The target was a bacterial YlxR domain-containing protein, possibly a single domain of a longer chain. Its binding site lay mainly on strands, with contributions from loops and helices, and mixed charged side chains with exposed methionines. The binder was an antibody Fv.

Target sequence: MKAKKIPLRMCTGCMEMKPKKELVRVVKSPEGDVSIDLTGKKSGRGAYVCKSIECFEKAFKTKRLSRNLETNISEEIYEKLKDEVSNE

Starting Fv: VH: QVQLVQSGAEVKKPGSSVKVSCKASGYDDTDYFIHWVRQAPGQGLEWMGIIDMIEGDAYYNQRFKGRVTITADESTSTAYMELSSLRSEDTAVYYCARQDNAPLALAYWGQGTLVTVSS VL: DIVMTQTPLSLSVTPGQPASISCRSSQSLVNEYGDNLLHWYLQKPGQSPQLLIYKASNRESGVPDRFSGSGSGTDFTLKISRVEAEDVGVYYCMQSLRGPLTFGQGTKLEIK

Backbone model:
Amino acid sequence: MKAKKIPLRMCTGCMEMKPKKELVRVVKSPEGDVSIDLTGKKSGRGAYVCKSIECFEKAFKTKRLSRNLETNISEEIYEKLKDEVSNE
Amino acid sequence: QVQLVQSGAEVKKPGSSVKVSCKASGYDDTDYFIHWVRQAPGQGLEWMGIIDMIEGDAYYNQRFKGRVTITADESTSTAYMELSSLRSEDTAVYYCARQDNAPLALAYWGQGTLVTVSS
Amino acid sequence: DIVMTQTPLSLSVTPGQPASISCRSSQSLVNEYGDNLLHWYLQKPGQSPQLLIYKASNRESGVPDRFSGSGSGTDFTLKISRVEAEDVGVYYCMQSLRGPLTFGQGTKLEIK
Repeated sequence: MKAKKIPLRMCTGCMEMKPKKELVRVVKSPEGDVSIDLTGKKSGRGAYVCKSIECFEKAFKTKRLSRNLETNISEEIYEKLKDEVSNE
Repeated sequence: QVQLVQSGAEVKKPGSSVKVSCKASGYDDTDYFIHWVRQAPGQGLEWMGIIDMIEGDAYYNQRFKGRVTITADESTSTAYMELSSLRSEDTAVYYCARQDNAPLALAYWGQGTLVTVSS
Repeated sequence: DIVMTQTPLSLSVTPGQPASISCRSSQSLVNEYGDNLLHWYLQKPGQSPQLLIYKASNRESGVPDRFSGSGSGTDFTLKISRVEAEDVGVYYCMQSLRGPLTFGQGTKLEIK
């Protein structure tokens, strides 16, 4: 039986390395749509954030999320993303 | 055997940009991170940023105020660090280093690239 | 930012004698799994840094057993039981708990 490797990613909000399963991926599709990618299978540029409102707010306000996705994220889109994380 | 080979030394004028490459070889796991660390003459080590070689996510030390851009070409296992709006205090040796997952430390380092900024 | 403070900044040692270097962090370096994310590097003259100790106390492969690391939380120590000529260089501690990753100022070790 092969040893499991736990993939780590940096949270865009708190900048700590976390197991990938503790994070949610935010993705900008090739068409320019920004959405939550819980499976890691959506196409496009991605960034990881802890599953918490605190980390989402930090990622947005510091512009790290916008920079990593190479797109401006309006407050309207940010609120939609926040609602998706909170309601799920 | 893991190796990180960097591009050669550069002499640049203030206000210009420099782009340093770091090619990884001898590695059979494509899920790894490359860090960039610089060292001014006679000074200590300063972390600049990190990139995920697969997904291309990059994270930066805010001290550089957006002057650093780190990118990756997964097909060639090469990371790049570009520093813009160069100043004389940016004269330094620039290192790339690979993060080893098990120790969460910088286990492998490139040979360093001297960038000299002078008028 | 997590500030890393090394002492002493310079150390002159007679060959065969022990050496001790302290590293203190402004915040605990323990992650949620109990690991101390503090690492030690040696930069020999004219060379790239090399990893000596990872996660406070684990010796990297190929590093002589005269090097040891200890400590937890905010206080860490690197010890060399018997200093040799090849140990000359600058020693750095580094934290990898939270970005931006930060190094201590370095400790230059010289032979008397």

All structures and binding outcomes here were predicted by computation, not measured. Antibody residues are marked heavy or light, and all others belong to the target. Numbering is sequential along each chain and follows no antibody scheme. Each variant was built on and compared with the parent, meaning the best design up to that point.

## Variant 1: heavy D52K/light R98I

Heavy D52K/light R98I appeared to leave predicted affinity far lower. In the parent, heavy D52 in CDR-H2 formed a salt bridge with target R9, while light R98 in CDR-L3 lay against target E16 and paired with its charge. The variant could not be placed reliably on the target, so its contacts were unknown. Putting lysine near an arginine and removing a glutamate's positive partner could both have hurt.

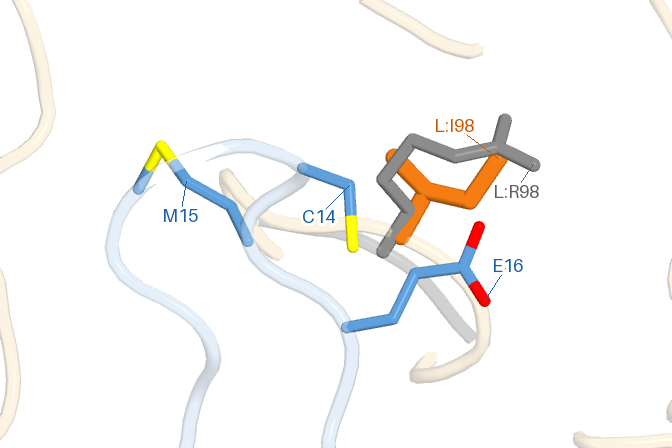
Light R98I is laid onto the parent's pose near target C14, M15 and E16, with the old side chain gray, the new one orange and target residues blue. In every panel, a dashed line is a polar contact in that particular model; the text follows the consensus of the predictions, so the two can differ.

## Variant 2: heavy D31H/heavy A58G

With heavy D31H/heavy A58G, the Fv ranked below the parent in predicted binding. Heavy D31 in CDR-H1 had formed a salt bridge with target R9. Histidine still touched and hydrogen-bonded to that arginine but, being mostly neutral, probably attracted it less. In CDR-H2, heavy G58 kept the backbone hydrogen bond to target N68, although glycine may have loosened the loop. Either substitution could have been responsible.

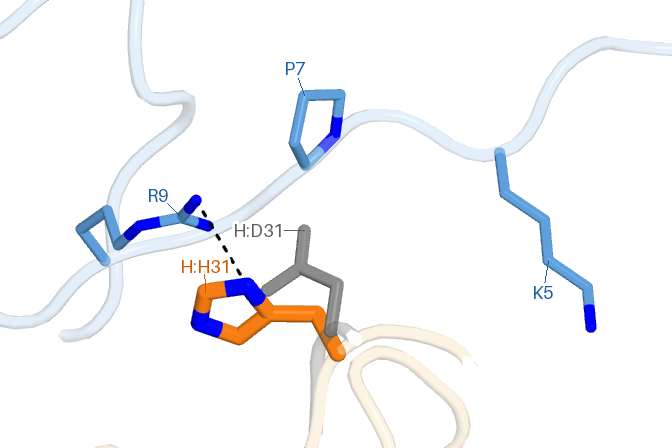
Heavy D31H is shown with target K5, P7 and R9.

## Variant 3: heavy P103M/light L97K

The bottom line on heavy P103M/light L97K was improved predicted binding. Light L97 in CDR-L3 had only grazed target E16 and M17, whereas lysine formed a salt bridge with E16. Neither proline nor methionine at heavy 103 in CDR-H3 engaged the target consistently. Elsewhere, heavy D31 gained contact with target P7, and heavy W47 with target M15. The added charge pair was a plausible cause, but an effect of heavy P103M on loop shape could not be excluded. Both substitutions were carried forward.

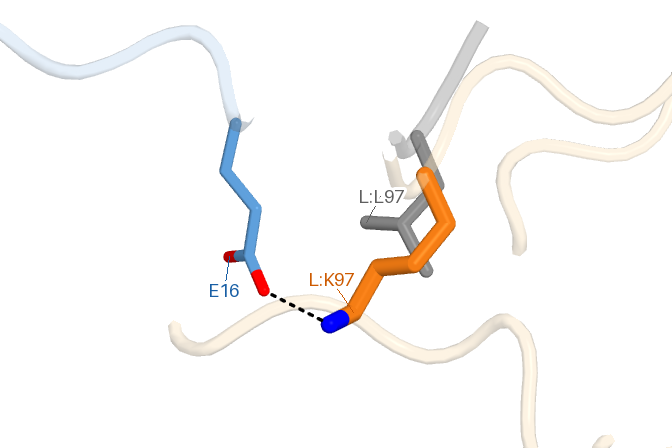
Light L97K is shown with target E16.

## Variant 4: heavy T30Y/heavy Y59L

Heavy T30Y/heavy Y59L went down as a predicted regression from the parent. Heavy Y59 in CDR-H2 had rested against target M10 and T12 and hydrogen-bonded to the M10 backbone. Leucine kept that packing and reached target M15, but had no hydroxyl for the bond, which may have mattered. Heavy 30 in CDR-H1 made no lasting contact in either form. Among other shifts, heavy I50 and heavy W47 lost their contacts with target methionines.

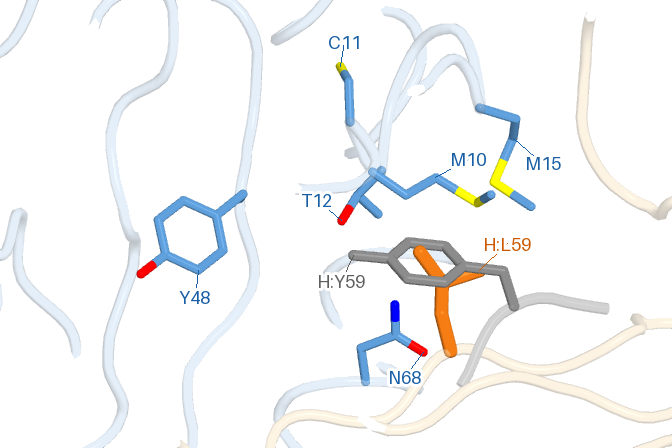
Heavy Y59L is shown with target M10, T12, M15 and N68.

## Variant 5: heavy E55L/light Y33K

Heavy E55L/light Y33K: a worse binder, as modelled. Leucine at heavy 55 in CDR-H2 still lay against target R9 and Y48, but lost glutamate's salt bridge to the former and hydrogen bond to the latter. Light Y33 in CDR-L1 had touched target P19 and hydrogen-bonded to E22, while lysine found no stable partner. The lost polar contacts were a likely cost, though the two substitutions' shares were unresolved.

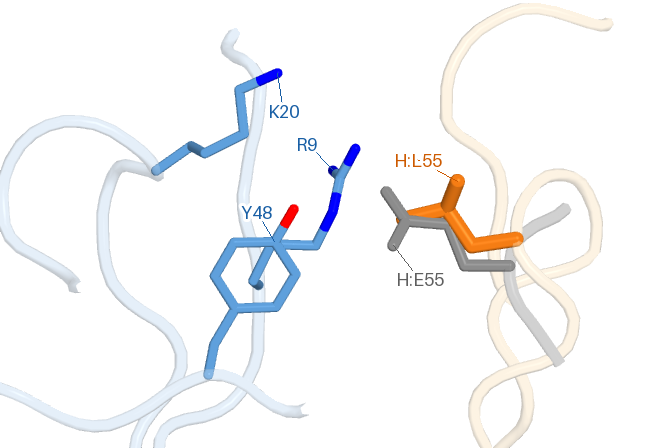
Heavy E55L is shown with target R9, K20 and Y48.

## Variant 6: heavy D28E

The heavy D28E variant was expected to bind about as tightly as the parent, which was retained. Lengthening this CDR-H1 side chain removed its salt bridge with target K5, and heavy D31 lost contact with target P7. These contacts with a target loop apparently contributed little.

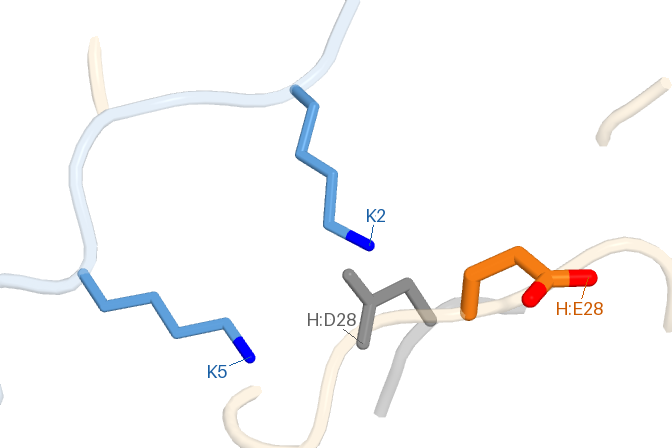
Heavy D28E is shown with target K2 and K5.

## Variant 7: heavy D57Y/light Y33L

Heavy D57Y/light Y33L seemed to leave predicted affinity about where it was, and was not kept. Heavy D57 in CDR-H2 had only brushed the target. Tyrosine covered target R45, G46, A47 and N68 and hydrogen-bonded to the G46 backbone. Heavy Y59 gained hydrogen bonds to target T12 and N68, while heavy A58 lost its own to N68. Light L33 gave up the contacts with target P19 and E22. Gains and losses may have cancelled, or neither substitution mattered much.

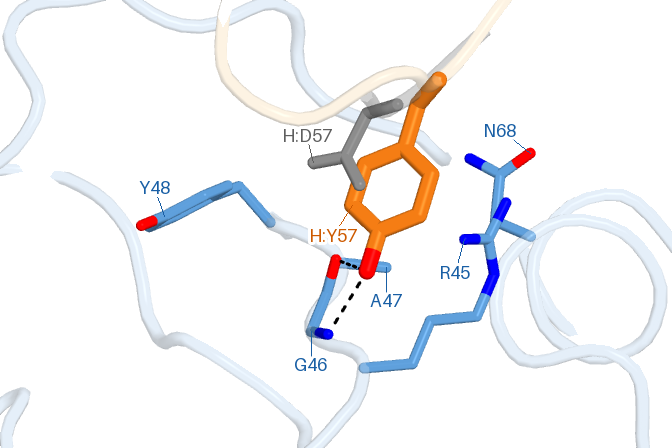
Heavy D57Y is shown with target R45, G46, A47, Y48 and N68.

## Variant 8: light L101Y

With light L101Y, the Fv ranked above the parent in computed binding. Leucine at this CDR-L3 position had made no consistent contact, whereas tyrosine reached target M10. Aromatic rings pack well against methionine, so the larger side chain probably helped bury it. Heavy Y59 also gained a hydrogen bond to target T12, although heavy E55 lost its bond to target Y48. This variant became the parent.

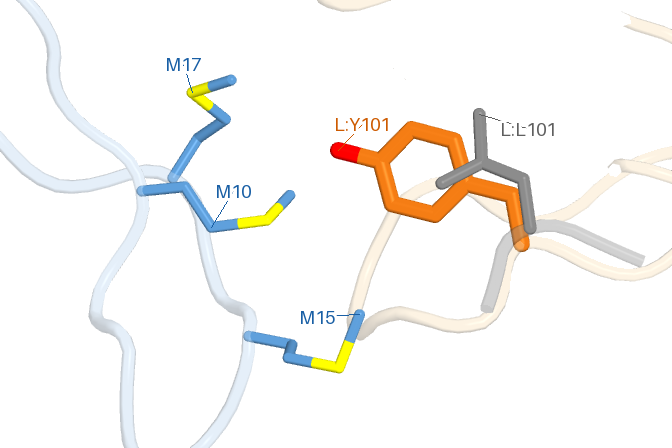
Light L101Y is shown with target M10, M15 and M17.

## Variant 9: heavy D57Y

The verdict on heavy D57Y alone was essentially unchanged predicted binding, so the parent stayed. Tyrosine again replaced glancing contacts with packing along target R45, G46 and A47 and a hydrogen bond to the G46 backbone. Heavy A58 again lost its bond to target N68, perhaps offsetting the gain. Although the parents differed, this result suggested that light Y33L had also cost little in variant 7.

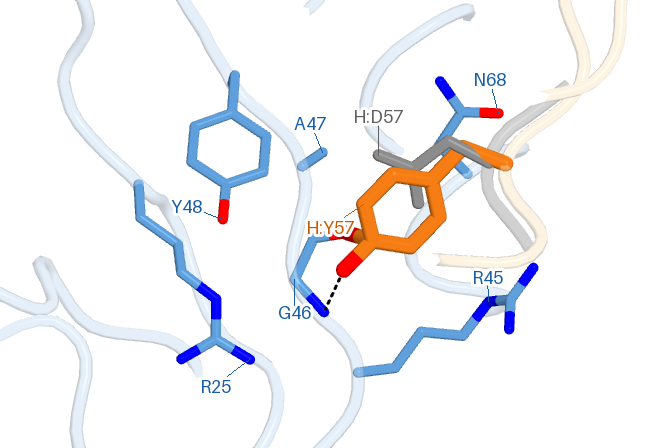
Heavy D57Y is shown with target R25, R45, G46, A47, Y48 and N68.

## Variant 10: heavy I50W

Heavy I50W registered as a large predicted regression from the parent. Isoleucine at this CDR-H2 position had sat against target M10, and tryptophan touched both M10 and M17. However, heavy Y59 lost its hydrogen bond to target T12, heavy E55 its packing against R9, and heavy Y60 its contact with R67. Despite some new contacts elsewhere, the bulky ring probably disturbed a closely fitted region.

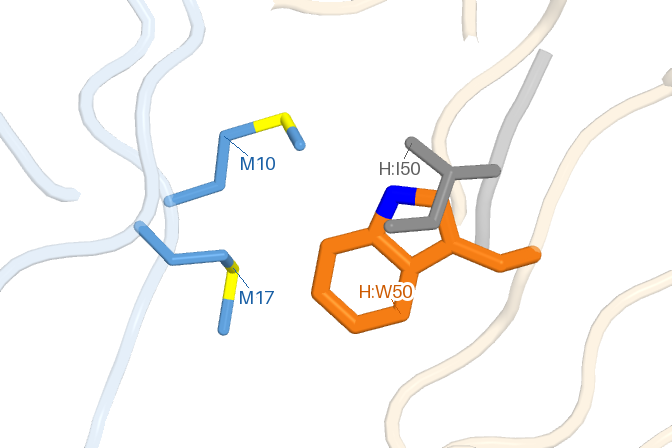
Heavy I50W is shown with target M10 and M17.

## Variant 11: heavy Y59A

Heavy Y59A: a weaker binder, by prediction. Tyrosine had packed against target M10 and T12 and hydrogen-bonded to both, whereas alanine scarcely reached M10 and N68. Heavy N101 also lost contact with target L8, and light Y33 with P19. Together with the leucine in variant 4, this suggested that the position needed both the ring's reach and its hydroxyl.

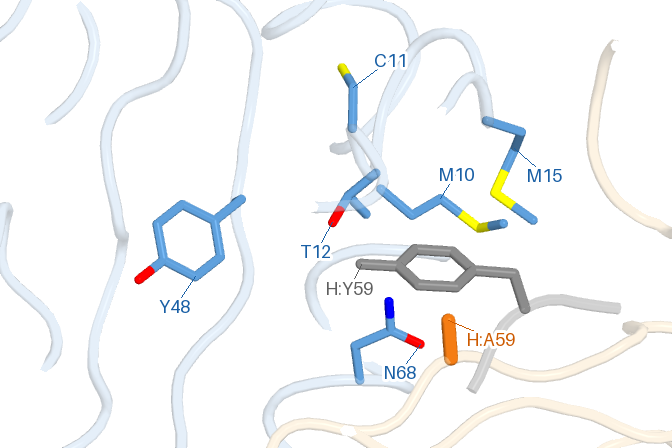
Heavy Y59A is shown with target M10, T12, M15 and N68.

## Variant 12: heavy D57N

The heavy D57N variant was expected to bind more tightly than the parent. Where aspartate had skimmed the surface, asparagine touched target N68 and hydrogen-bonded to the G46 backbone. Heavy E55 regained its bond to target Y48, while heavy V68 lost a backbone bond to target R67. Tyrosine had also removed the charge and bonded to G46, without benefit. Asparagine's advantage may have been a compact amide that did so while preserving the bond between heavy A58 and target N68. The substitution was carried forward.

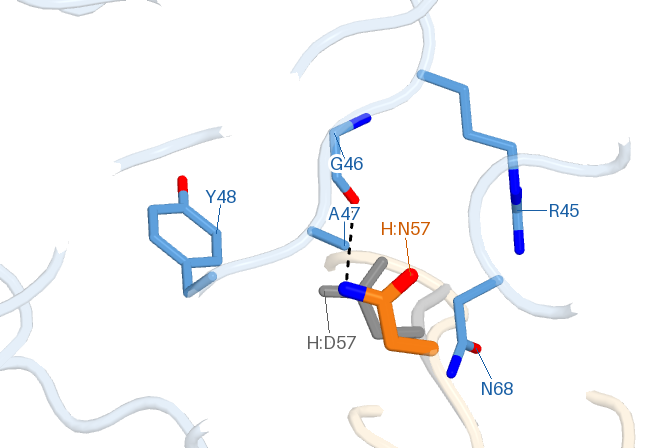
Heavy D57N is shown with target R45, G46, A47, Y48 and N68.

## Variant 13: heavy L104Q

Heavy L104Q appeared to leave modelled affinity much as it was, and was not adopted. Leucine at this CDR-H3 position had touched target M17, and glutamine lay against target L8 instead. The position seemed to tolerate a polar side chain that could still pack.

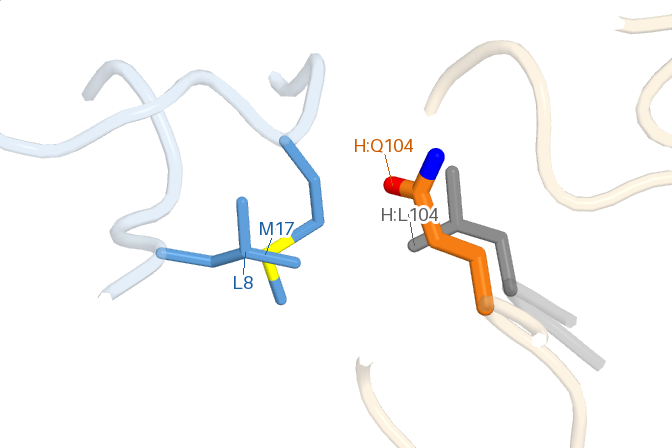
Heavy L104Q is shown with target L8 and M17.

## Variant 14: heavy Y32F/heavy D52E

With heavy Y32F/heavy D52E, the Fv ranked alongside the parent in predicted binding. Heavy 32 in CDR-H1 had no persistent contact before or after. Heavy E52 touched target R9 without aspartate's salt bridge. Heavy E55 switched its own salt bridge from target R9 to R25, and heavy F33 came to rest against R9. This rearrangement may have compensated for the lost pairings. Neither substitution was kept.

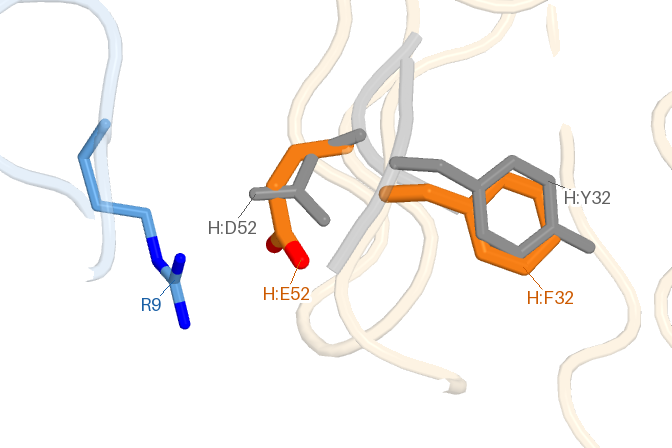
Heavy D52E and heavy Y32F are shown with target R9.

## Variant 15: light E32T

The bottom line on light E32T was no clear change in predicted binding, and the parent stood. Light E32 in CDR-L1 had formed a salt bridge with target K18 while sitting near the like charge of E22. Threonine engaged neither, so an attraction and a repulsion may have disappeared together.

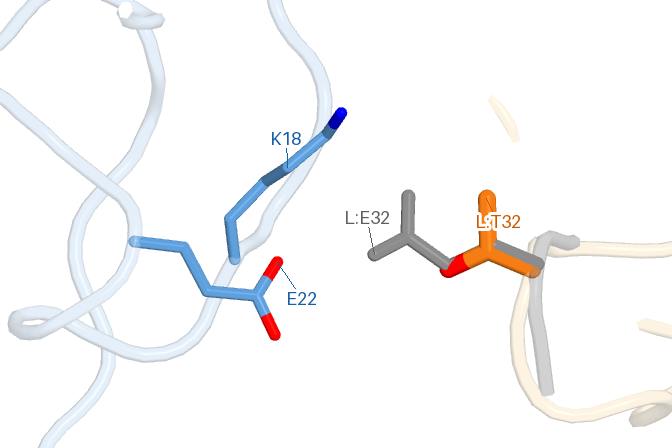
Light E32T is shown with target K18 and E22.

## Final design

The best design overall was variant 12, carrying heavy D57N/heavy P103M/light L97K/light L101Y. It was predicted to bind far better than the starting Fv, and its interface was modelled with confidence.

Final Fv: VH: QVQLVQSGAEVKKPGSSVKVSCKASGYDDTDYFIHWVRQAPGQGLEWMGIIDMIEGNAYYNQRFKGRVTITADESTSTAYMELSSLRSEDTAVYYCARQDNAMLALAYWGQGTLVTVSS VL: DIVMTQTPLSLSVTPGQPASISCRSSQSLVNEYGDNLLHWYLQKPGQSPQLLIYKASNRESGVPDRFSGSGSGTDFTLKISRVEAEDVGVYYCMQSKRGPYTFGQGTKLEIK

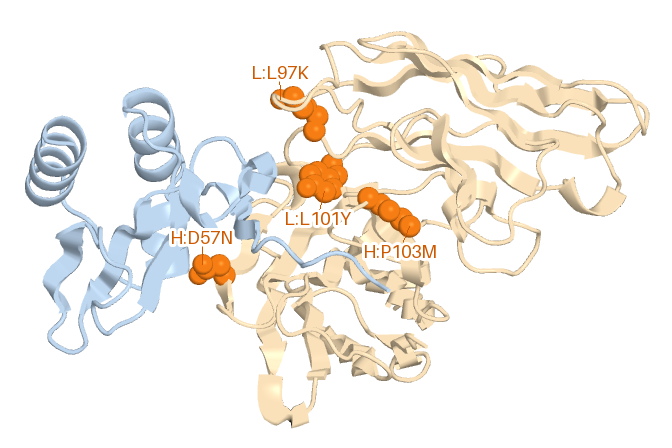
The whole final complex is shown with the target pale blue, the Fv pale orange and side chains that differ from the start as orange spheres.

## What the target wanted from a binder

The predictions favored a close fit around target M10, with isoleucine at heavy 50, an aromatic ring at light 101 and a hydrogen-bonding tyrosine at heavy 59. They also favored complementary charges: acids at heavy 31, 52 and 55 facing target R9, and bases at light 97 and 98 facing target E16. The evidence on these charges came only from paired substitutions. Beside target G46 and N68, a small neutral amide at heavy 57 did best.

Heavy 28, heavy 104 and light 32 tolerated the substitutions tried. The predictions argued against extra bulk at heavy 50 and smaller nonpolar residues at heavy 59, and, less certainly, against neutralizing or reversing the charges that faced target R9 and E16.